# Substitutions in a helical minibinder against a bacterial CENP-V/GFA domain-containing protein

A loop tryptophan, flanked by asparagine and arginine, distinguished the site on the target, a bacterial CENP-V/GFA domain-containing protein. The binder, a 75-residue design with three helices, met this site mainly through its third helix. All structures were modelled rather than measured, so every effect on binding should be read as a prediction.

Target sequence: MSLKKYNGSCHCGKIRYELDLDLSKGTSKCNCSYCSKVRNWSSMVKPNAFHLITGENELGSYQFGTKSATHQFCKNCGVRLFTKGHLEELGGAFISVSLATLDNVDLEELITSPLWYADGLHNNWRTQPSEIRHL

Starting binder sequence: GSSRDEEARELMRQLIRLMAEFMKSDPDEAEADAFMDEAAEEMREEGGGVGDEDQEDFHLIFQAFEWRWQERASS

A model of the two together, with the target as the first chain:
């Protein structure tokens, strides 16, 4: 409903962060090849709403495509936590945070939040895929 | 291939430019919905150069645009 503070972490606990997020602003899933592999379910925030608390040296980085975004995961346990990117003409820097890595979110909060599905496999960014039950 | 990558990058630049110009106007909700539908349709028609590696870049572009729009509407 409104802006809240959340704590997040990887599975092993070596990486921890704080996040100010308003889940009512929307959450997203996609069936594209990368999102399918990581089971992406994310929300975007500005960098000033995100604070890495510990584990900077445990972060691994993965880039592909244009390499304009950096996908970060825990090198110890493998969990992908967030993606950092920059789109100067569309608001500058952003962080897309994996909602699965939030520790203190109420389940009801998550399931009632707006959820947008993208059909990236068919390059169809405003239409829900014909099948979403596996996302 | 590299020529598919070049096509995808050009489509990305065109899309970002159009989105940025659209946001400079003072659109209402109906105009924003129509713009996003048209942009998505254009990508469907032009997407022959978009490969697996480019999908996430387009996902992030559309997600960023949607996020910017939601911030404007929620004040």
């Amino acid at each position: 409903m409104s802006l809240k503070k959340y704590n997040g972490s990887c599975h092993c606990g070596k990486i921890r962060y704080e996040l100010d997020l308003d889940l009512s602003k929307g959450t997203s899933k996609c069936n594209c090849s990368y999102c399918s592999k990581v089971r992406n379910w994310s929300s975007m925030v500005k960098p000033n709403a995100f604070h890495l608390i510990t584990g900077e040296n445990e972060l691994g980085s993965y880039q592909f495509g244009t390499k304009s975004a950096t996908h970060q995961f825990c090198k110890n346990c493998g969990v992908r936590l967030f993606t950092k990117g920059h789109l100067e003409e569309l608001g500058g820097a952003f962080i897309s945070v994996s909602l699965a890595t939030l520790d203190n979110v109420d389940l009801e909060e998550l399931i009632t939040s707006p959820l947008w599905y993208a059909d990236g496999l068919h390059n169809n960014w405003r239409t829900q895929p014909s099948e979403i039950r596996h996302l | 291939g590299s020529s598919r990558d070049e096509e995808a990058r050009e489509l990305m630049r065109q899309l970002i430019r159009l989105m940025a110009e659209f946001m400079k106007s003072d659109p209402d909700e109906a105009e924003a919905d129509a713009f996003m539908d048209e942009a998505a349709e254009e990508m469907r028609e032009e997407g022959g150069g978009v490969g697996d590696e480019d999908q996430e870049d387009f996902h992030l572009i559309f997600q960023a645009f949607e996020w910017r729009w939601q911030e404007r509407a929620s004040s």

Each round altered the best binder so far, the incumbent, and was judged against it. Substituted residues always belonged to the binder.

## Round 1: threonine in place of Gln55

Threonine replaced Gln55, which lay in helix 3 against target Cys32 and Gly120 and hydrogen-bonded to the backbone of target Ser33. The substitution was expected to hurt binding. No reliable bound arrangement emerged, but the shorter, branched threonine probably could not reach the backbone groups available to glutamine.

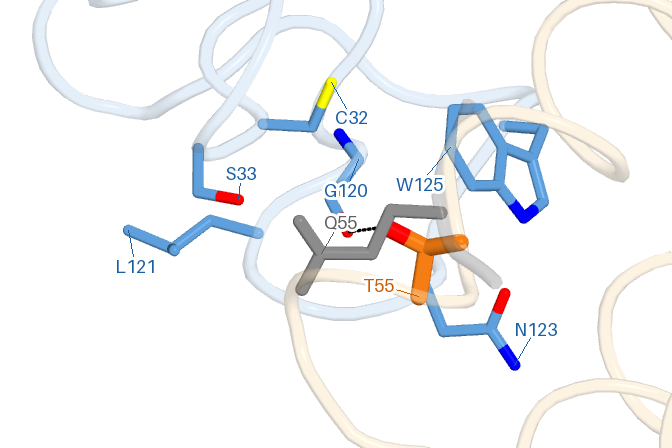
Threonine (orange) in place of Gln55 (gray), with target residues including Cys32, Ser33 and Gly120 in blue. These views use one predicted model apiece and draw its polar contacts as dashes; the description keeps to bonds found in a majority of the models.

## Round 2: glutamine in place of Met36, histidine in place of Gln63

Glutamine replaced Met36, a helix 2 residue resting on target Arg126. Histidine replaced Gln63 of helix 3, which touched target Ser28 and Met44 and hydrogen-bonded to Ser42. Together they were expected to hurt. The binder's placement became uncertain, and neither substitution could be blamed alone.

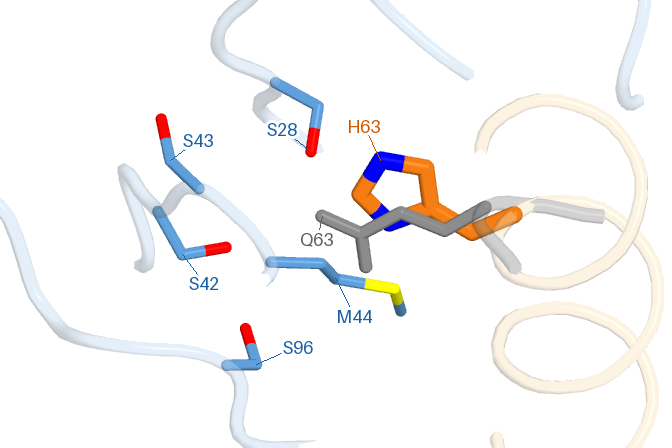
Histidine in place of Gln63, near target Ser28, Ser42 and Met44.

## Round 3: glutamate in place of Gln55, leucine in place of Asp57

Gln55, beside target Cys32, Ser33 and Gly120, became glutamate. Its helix 3 neighbour Asp57, hydrogen-bonded to target Thr66 and Ser68, became leucine. This pair was expected to hurt, and it yielded no dependable complex. Leucine lacked aspartate's hydrogen-bond acceptors and glutamate lacked glutamine's donor, so either loss might have mattered.

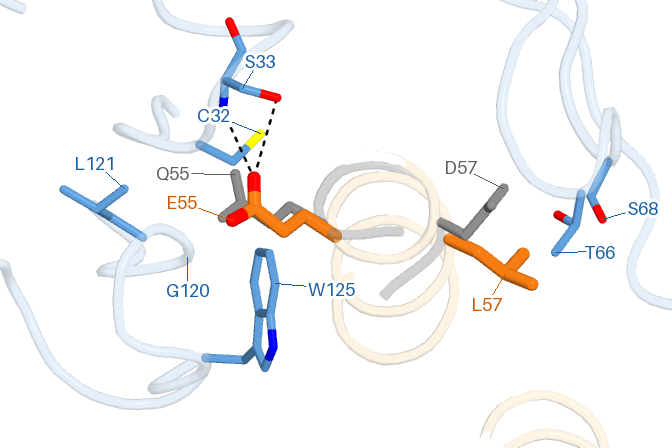
Glutamate in place of Gln55 and leucine in place of Asp57, with target Cys32, Ser33, Thr66 and Ser68.

## Round 4: valine in place of Phe62

Phe62, which leaned from helix 3 onto target Trp125, was changed to valine. The smaller residue was expected to hurt binding. Its contacts could not be established, although the result suggested that hydrophobicity alone was insufficient beside the indole ring.

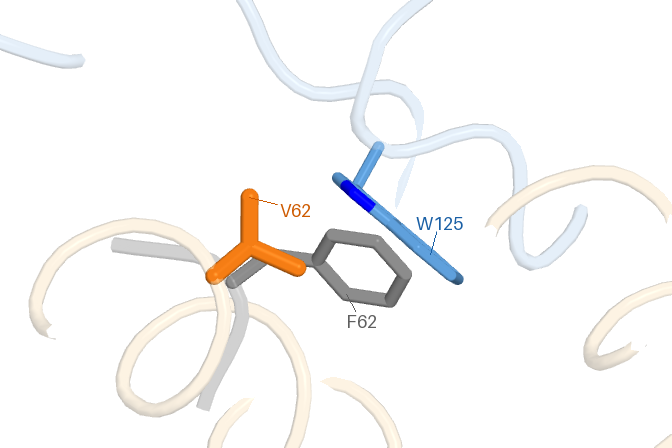
Valine in place of Phe62, beside target Trp125.

## Round 5: tryptophan in place of Ala40

In helix 2, tryptophan replaced Ala40, whose methyl group met target Arg126. The change was expected to hurt, and the binder could not be placed with confidence. A bulky ring may have crowded the target loop where alanine had allowed a close approach.

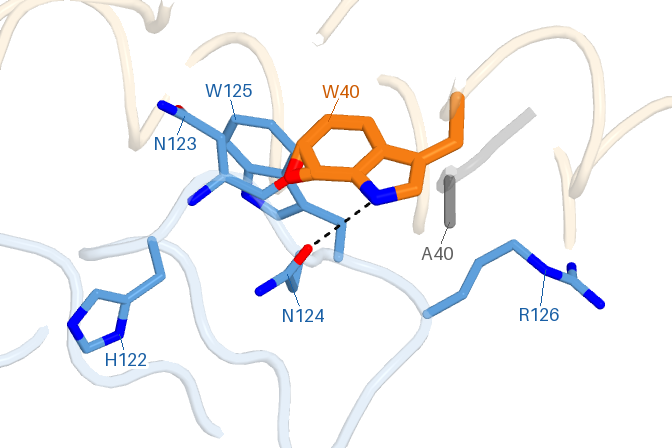
Tryptophan in place of Ala40, with target residues His122 through Arg126.

## Round 6: glutamine in place of Phe62

Glutamine was put in place of Phe62, the aromatic partner of target Trp125. It was expected to hurt binding. No trustworthy interface was obtained, but a flexible polar amide was plausibly a poor substitute for a flat nonpolar ring.

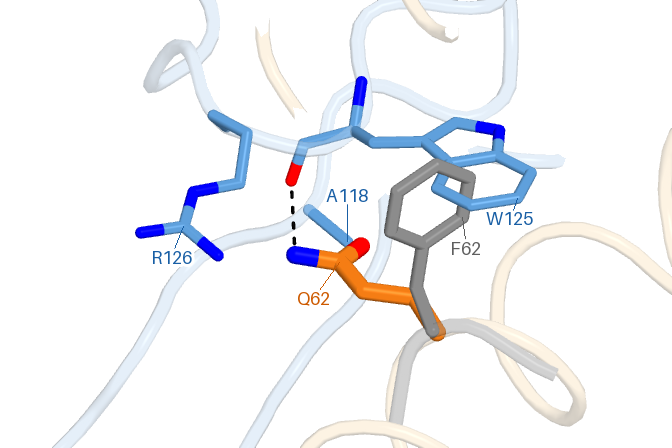
Glutamine in place of Phe62, with target Ala118, Trp125 and Arg126.

## Round 7: glutamine in place of Glu56, leucine in place of Ile61

In helix 3, glutamine replaced Glu56, which lay against target Tyr34, Phe64 and His71, and leucine replaced Ile61, which touched target Leu87. Predicted binding was about the same, so the incumbent stayed. Both new residues kept their predecessors' partners, suggesting that position 56 did not require a negative charge.

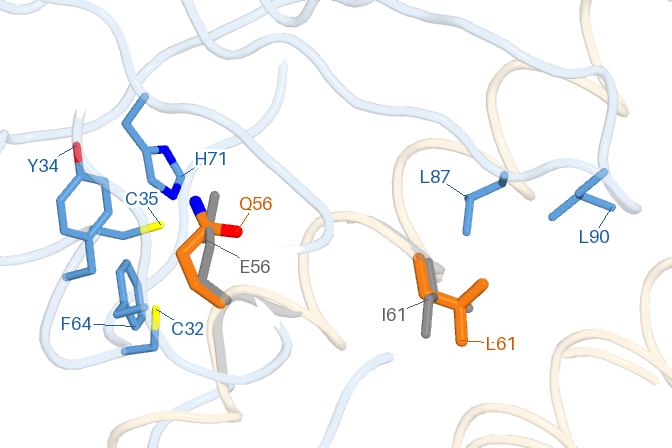
Glutamine in place of Glu56 and leucine in place of Ile61, with target Tyr34, Phe64, His71 and Leu87.

## Round 8: phenylalanine in place of Leu60

Leu60 of helix 3, in contact with target Phe94, became phenylalanine. The substitution was expected to make little difference and was not kept. The ring retained Phe94 and reached target Met44, Thr83, Lys84, Gly85, Leu87 and Ser96. Losses elsewhere, including that between binder Ala64 and target Met44, may have offset the broader packing.

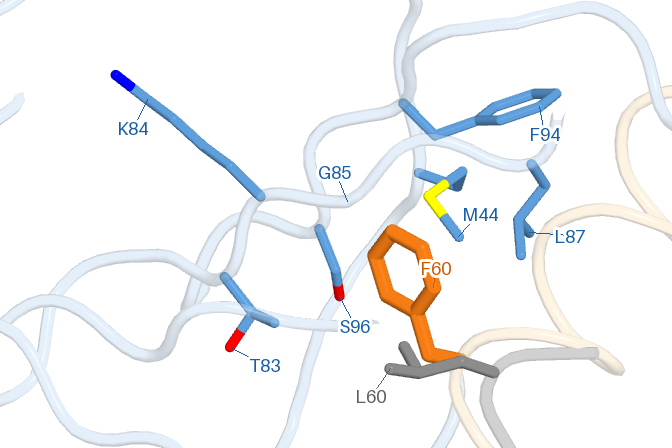
Phenylalanine in place of Leu60, among target Met44, Leu87, Phe94 and Ser96.

## Round 9: asparagine in place of Asp37

Asparagine replaced Asp37, which formed a salt bridge from helix 2 to target Arg126. This was expected neither to help nor to hurt, and the incumbent stood. Asn37 hydrogen-bonded to the same arginine, apparently an adequate replacement for the charge pair.

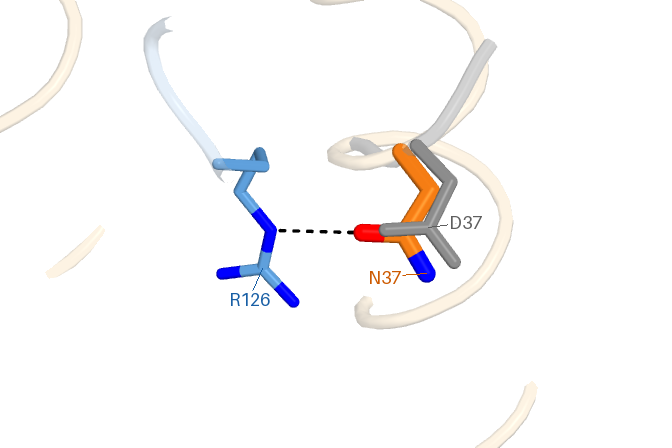
Asparagine in place of Asp37, beside target Arg126.

## Round 10: tryptophan in place of Asp33, arginine in place of Phe58

Asp33 of helix 2, salt-bridged to target Arg126, became tryptophan, while Phe58 of helix 3, resting on target Trp125, became arginine. The combination was expected to hurt, and the bound geometry was left unresolved. The lost salt bridge, the lost aromatic packing or the added positive charge could each have contributed.

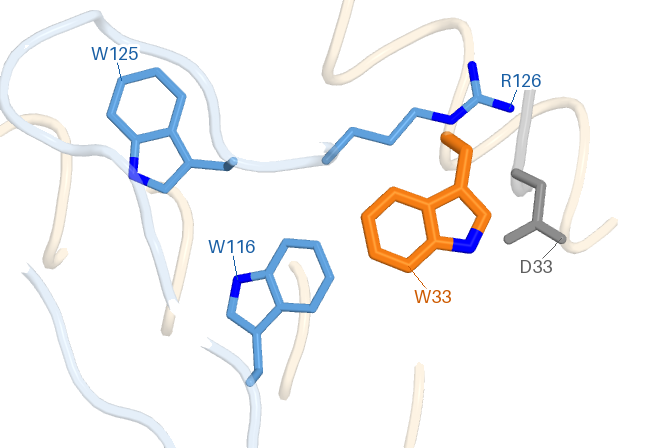
Tryptophan in place of Asp33, with target Trp116, Trp125 and Arg126.

## Round 11: tyrosine in place of Phe62

Tyrosine in place of Phe62 added a hydroxyl to the ring that met target Trp125. The addition was expected to hurt, and no reliable complex was available to explain why. Taken with valine and glutamine, it implied a need for both the shape and the nonpolar character of phenylalanine.

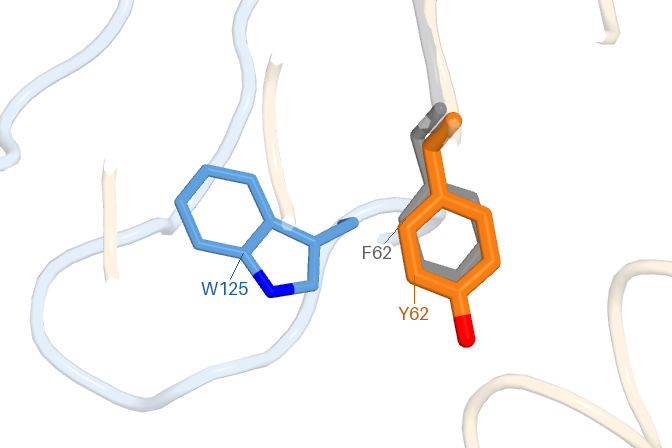
Tyrosine in place of Phe62, beside target Trp125.

## Round 12: histidine in place of Glu56, valine in place of Ala64

Histidine replaced Glu56, next to target Tyr34, Phe64 and His71. Farther along helix 3, valine replaced Ala64, which touched target Met44. The pair was expected to help, and this design became the incumbent.

His56 kept the aromatic neighbours and added target Cys32, while Val64 met target Leu87 and Phe94. The hydrogen bond to target Ser28 passed from binder His59 to binder Gln63. Fuller packing at either substituted position could have explained the gain, but their contributions were not separated.

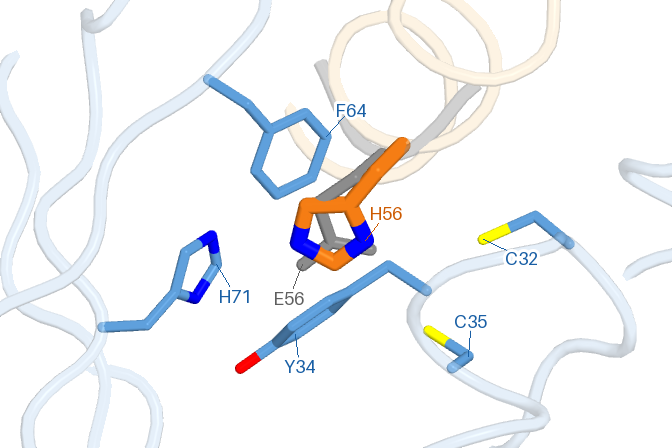
Histidine in place of Glu56, with target Cys32, Tyr34, Phe64 and His71.

## Round 13: arginine in place of Glu66

Arginine replaced Glu66 in helix 3. The glutamate had been salt-bridged to target Arg126 at the start, but in the incumbent it only grazed that residue and target Trp116. Reversing the charge was expected to help, and the substitution was carried forward.

Arg66 lay against Trp116, and binder Gln55 gained a hydrogen bond to the backbone of target Leu121. Favorable contact between arginine and the indole, possibly a cation–π interaction, may have outweighed repulsion from the nearby Arg126.

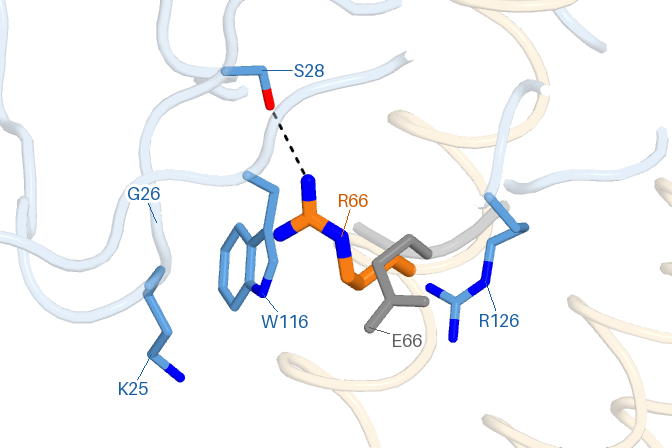
Arginine in place of Glu66, near target Trp116 and Arg126.

## Round 14: proline in place of Asp52, phenylalanine in place of His59

Proline replaced Asp52, which brushed target Ser33 early in helix 3, and phenylalanine replaced His59, which touched target Cys30. These substitutions were expected to help, and both entered the incumbent.

Pro52 stayed at the margin of Ser33, whereas Phe59 fitted against target Ser28, Lys29, Cys30, Cys35 and Ala118. The nonpolar ring plausibly suited this cysteine-rich patch, although proline might also have steadied the beginning of the helix. Neither was tested alone.

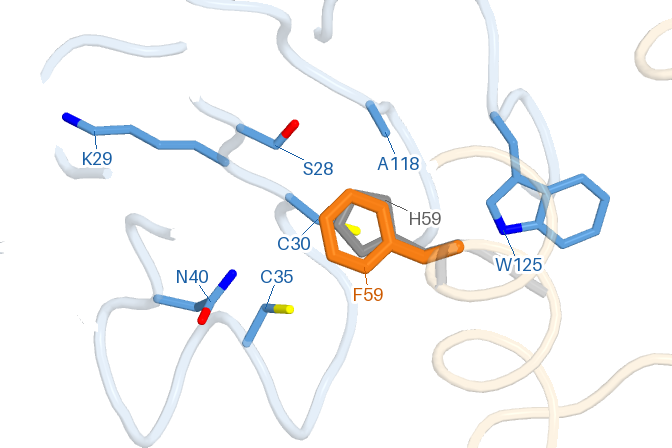
Phenylalanine in place of His59, with target Ser28, Lys29, Cys30, Cys35 and Ala118.

## Round 15: tyrosine in place of Asp33, phenylalanine in place of Trp67

Asp33, paired with target Arg126, became tyrosine. Trp67 of helix 3, covering target Met44, Val45, Lys46 and Phe94, became phenylalanine. Little change in binding was expected, and neither was retained. Tyr33 only skimmed target Trp116 and Arg126, and Phe67 kept the old partners except Phe94. The salt bridge and the larger ring thus seemed dispensable in this combination.

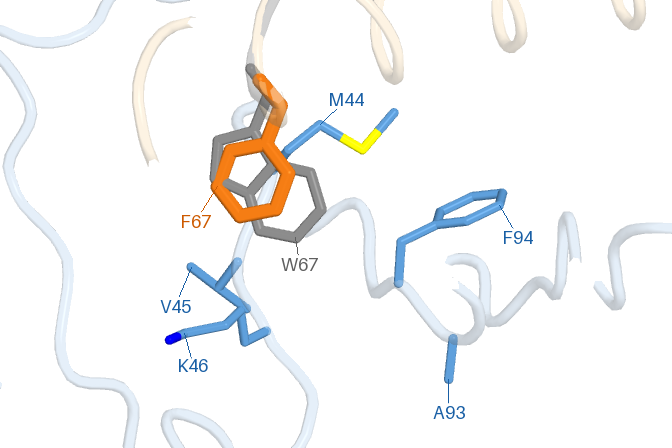
Phenylalanine in place of Trp67, with target Met44, Val45, Lys46 and Phe94.

## Round 16: histidine in place of Arg9, phenylalanine in place of Gln55

Histidine replaced Arg9 of helix 1, which touched target Thr66 and hydrogen-bonded to the Gly65 backbone. Phenylalanine replaced Gln55, whose side chain by then hydrogen-bonded to target Asn123 and the backbone of Gly120 and Leu121. The pair was expected to hurt and was discarded.

His9 still touched Thr66, and Phe55 rested on Gly120, Leu121 and Asn123, but the hydrogen bonds at both positions vanished. Packing apparently failed to compensate, though the cost could not be assigned to either substitution.

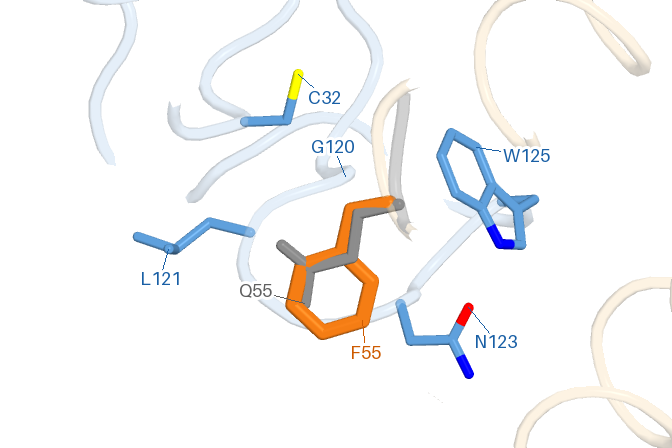
Phenylalanine in place of Gln55, with target Gly120, Leu121, Asn123 and Trp125.

## Round 17: aspartate in place of Ser74

Near the end of helix 3, aspartate replaced Ser74, which scarcely reached target Lys25. Binding was expected to be essentially unchanged, and the incumbent stayed. Asp74 formed a salt bridge with Lys25, but such a peripheral pair probably gained little over interaction with water.

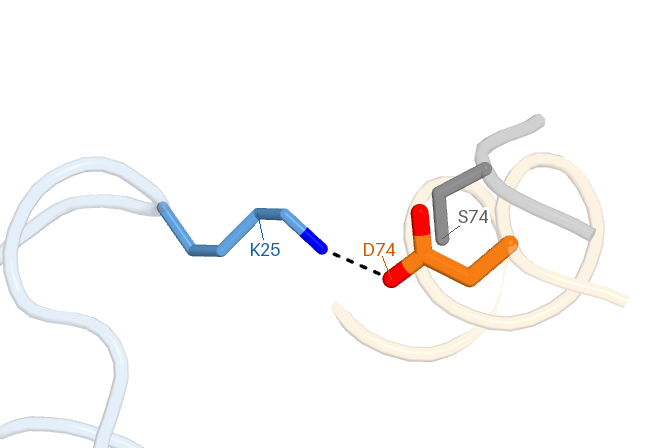
Aspartate in place of Ser74, beside target Lys25.

## The resulting design and the preferences of the site

The best design came from round 14 and was predicted to bind far better than the starting one. It carried proline in place of Asp52, histidine in place of Glu56, phenylalanine in place of His59, valine in place of Ala64 and arginine in place of Glu66.

Final binder sequence: GSSRDEEARELMRQLIRLMAEFMKSDPDEAEADAFMDEAAEEMREEGGGVGPEDQHDFFLIFQVFRWRWQERASS

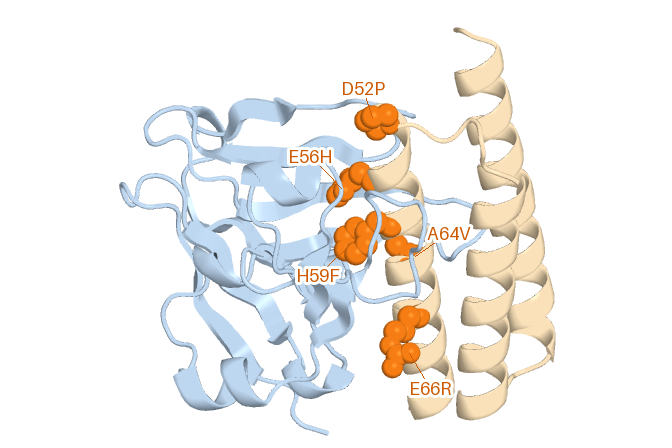
The whole final complex, with the target in pale blue, the binder in pale orange and side chains that differ from the start as orange spheres.

The predictions favored an interface carried by binder helix 3, with phenylalanines at 58 and 62 against target Trp125, glutamine at 55 hydrogen-bonding to the same loop, and arginine at 66 against target Trp116. They also favored histidine at 56 among the target's aromatic residues together with valine at 64 on its hydrophobic patch, and phenylalanine at 59 beside its cysteines together with proline at 52. Binder Asp57 and Gln63 supplied hydrogen bonds, although they, like Phe58, were altered only alongside other residues. Either aromatic residue tried at binder position 67 appeared acceptable.

The predictions argued against a smaller or more polar residue at binder position 62, a bulky one at 40, and giving up the glutamine at 55. A larger ring at 60 or a peripheral salt bridge at 74 added contacts without any expected benefit.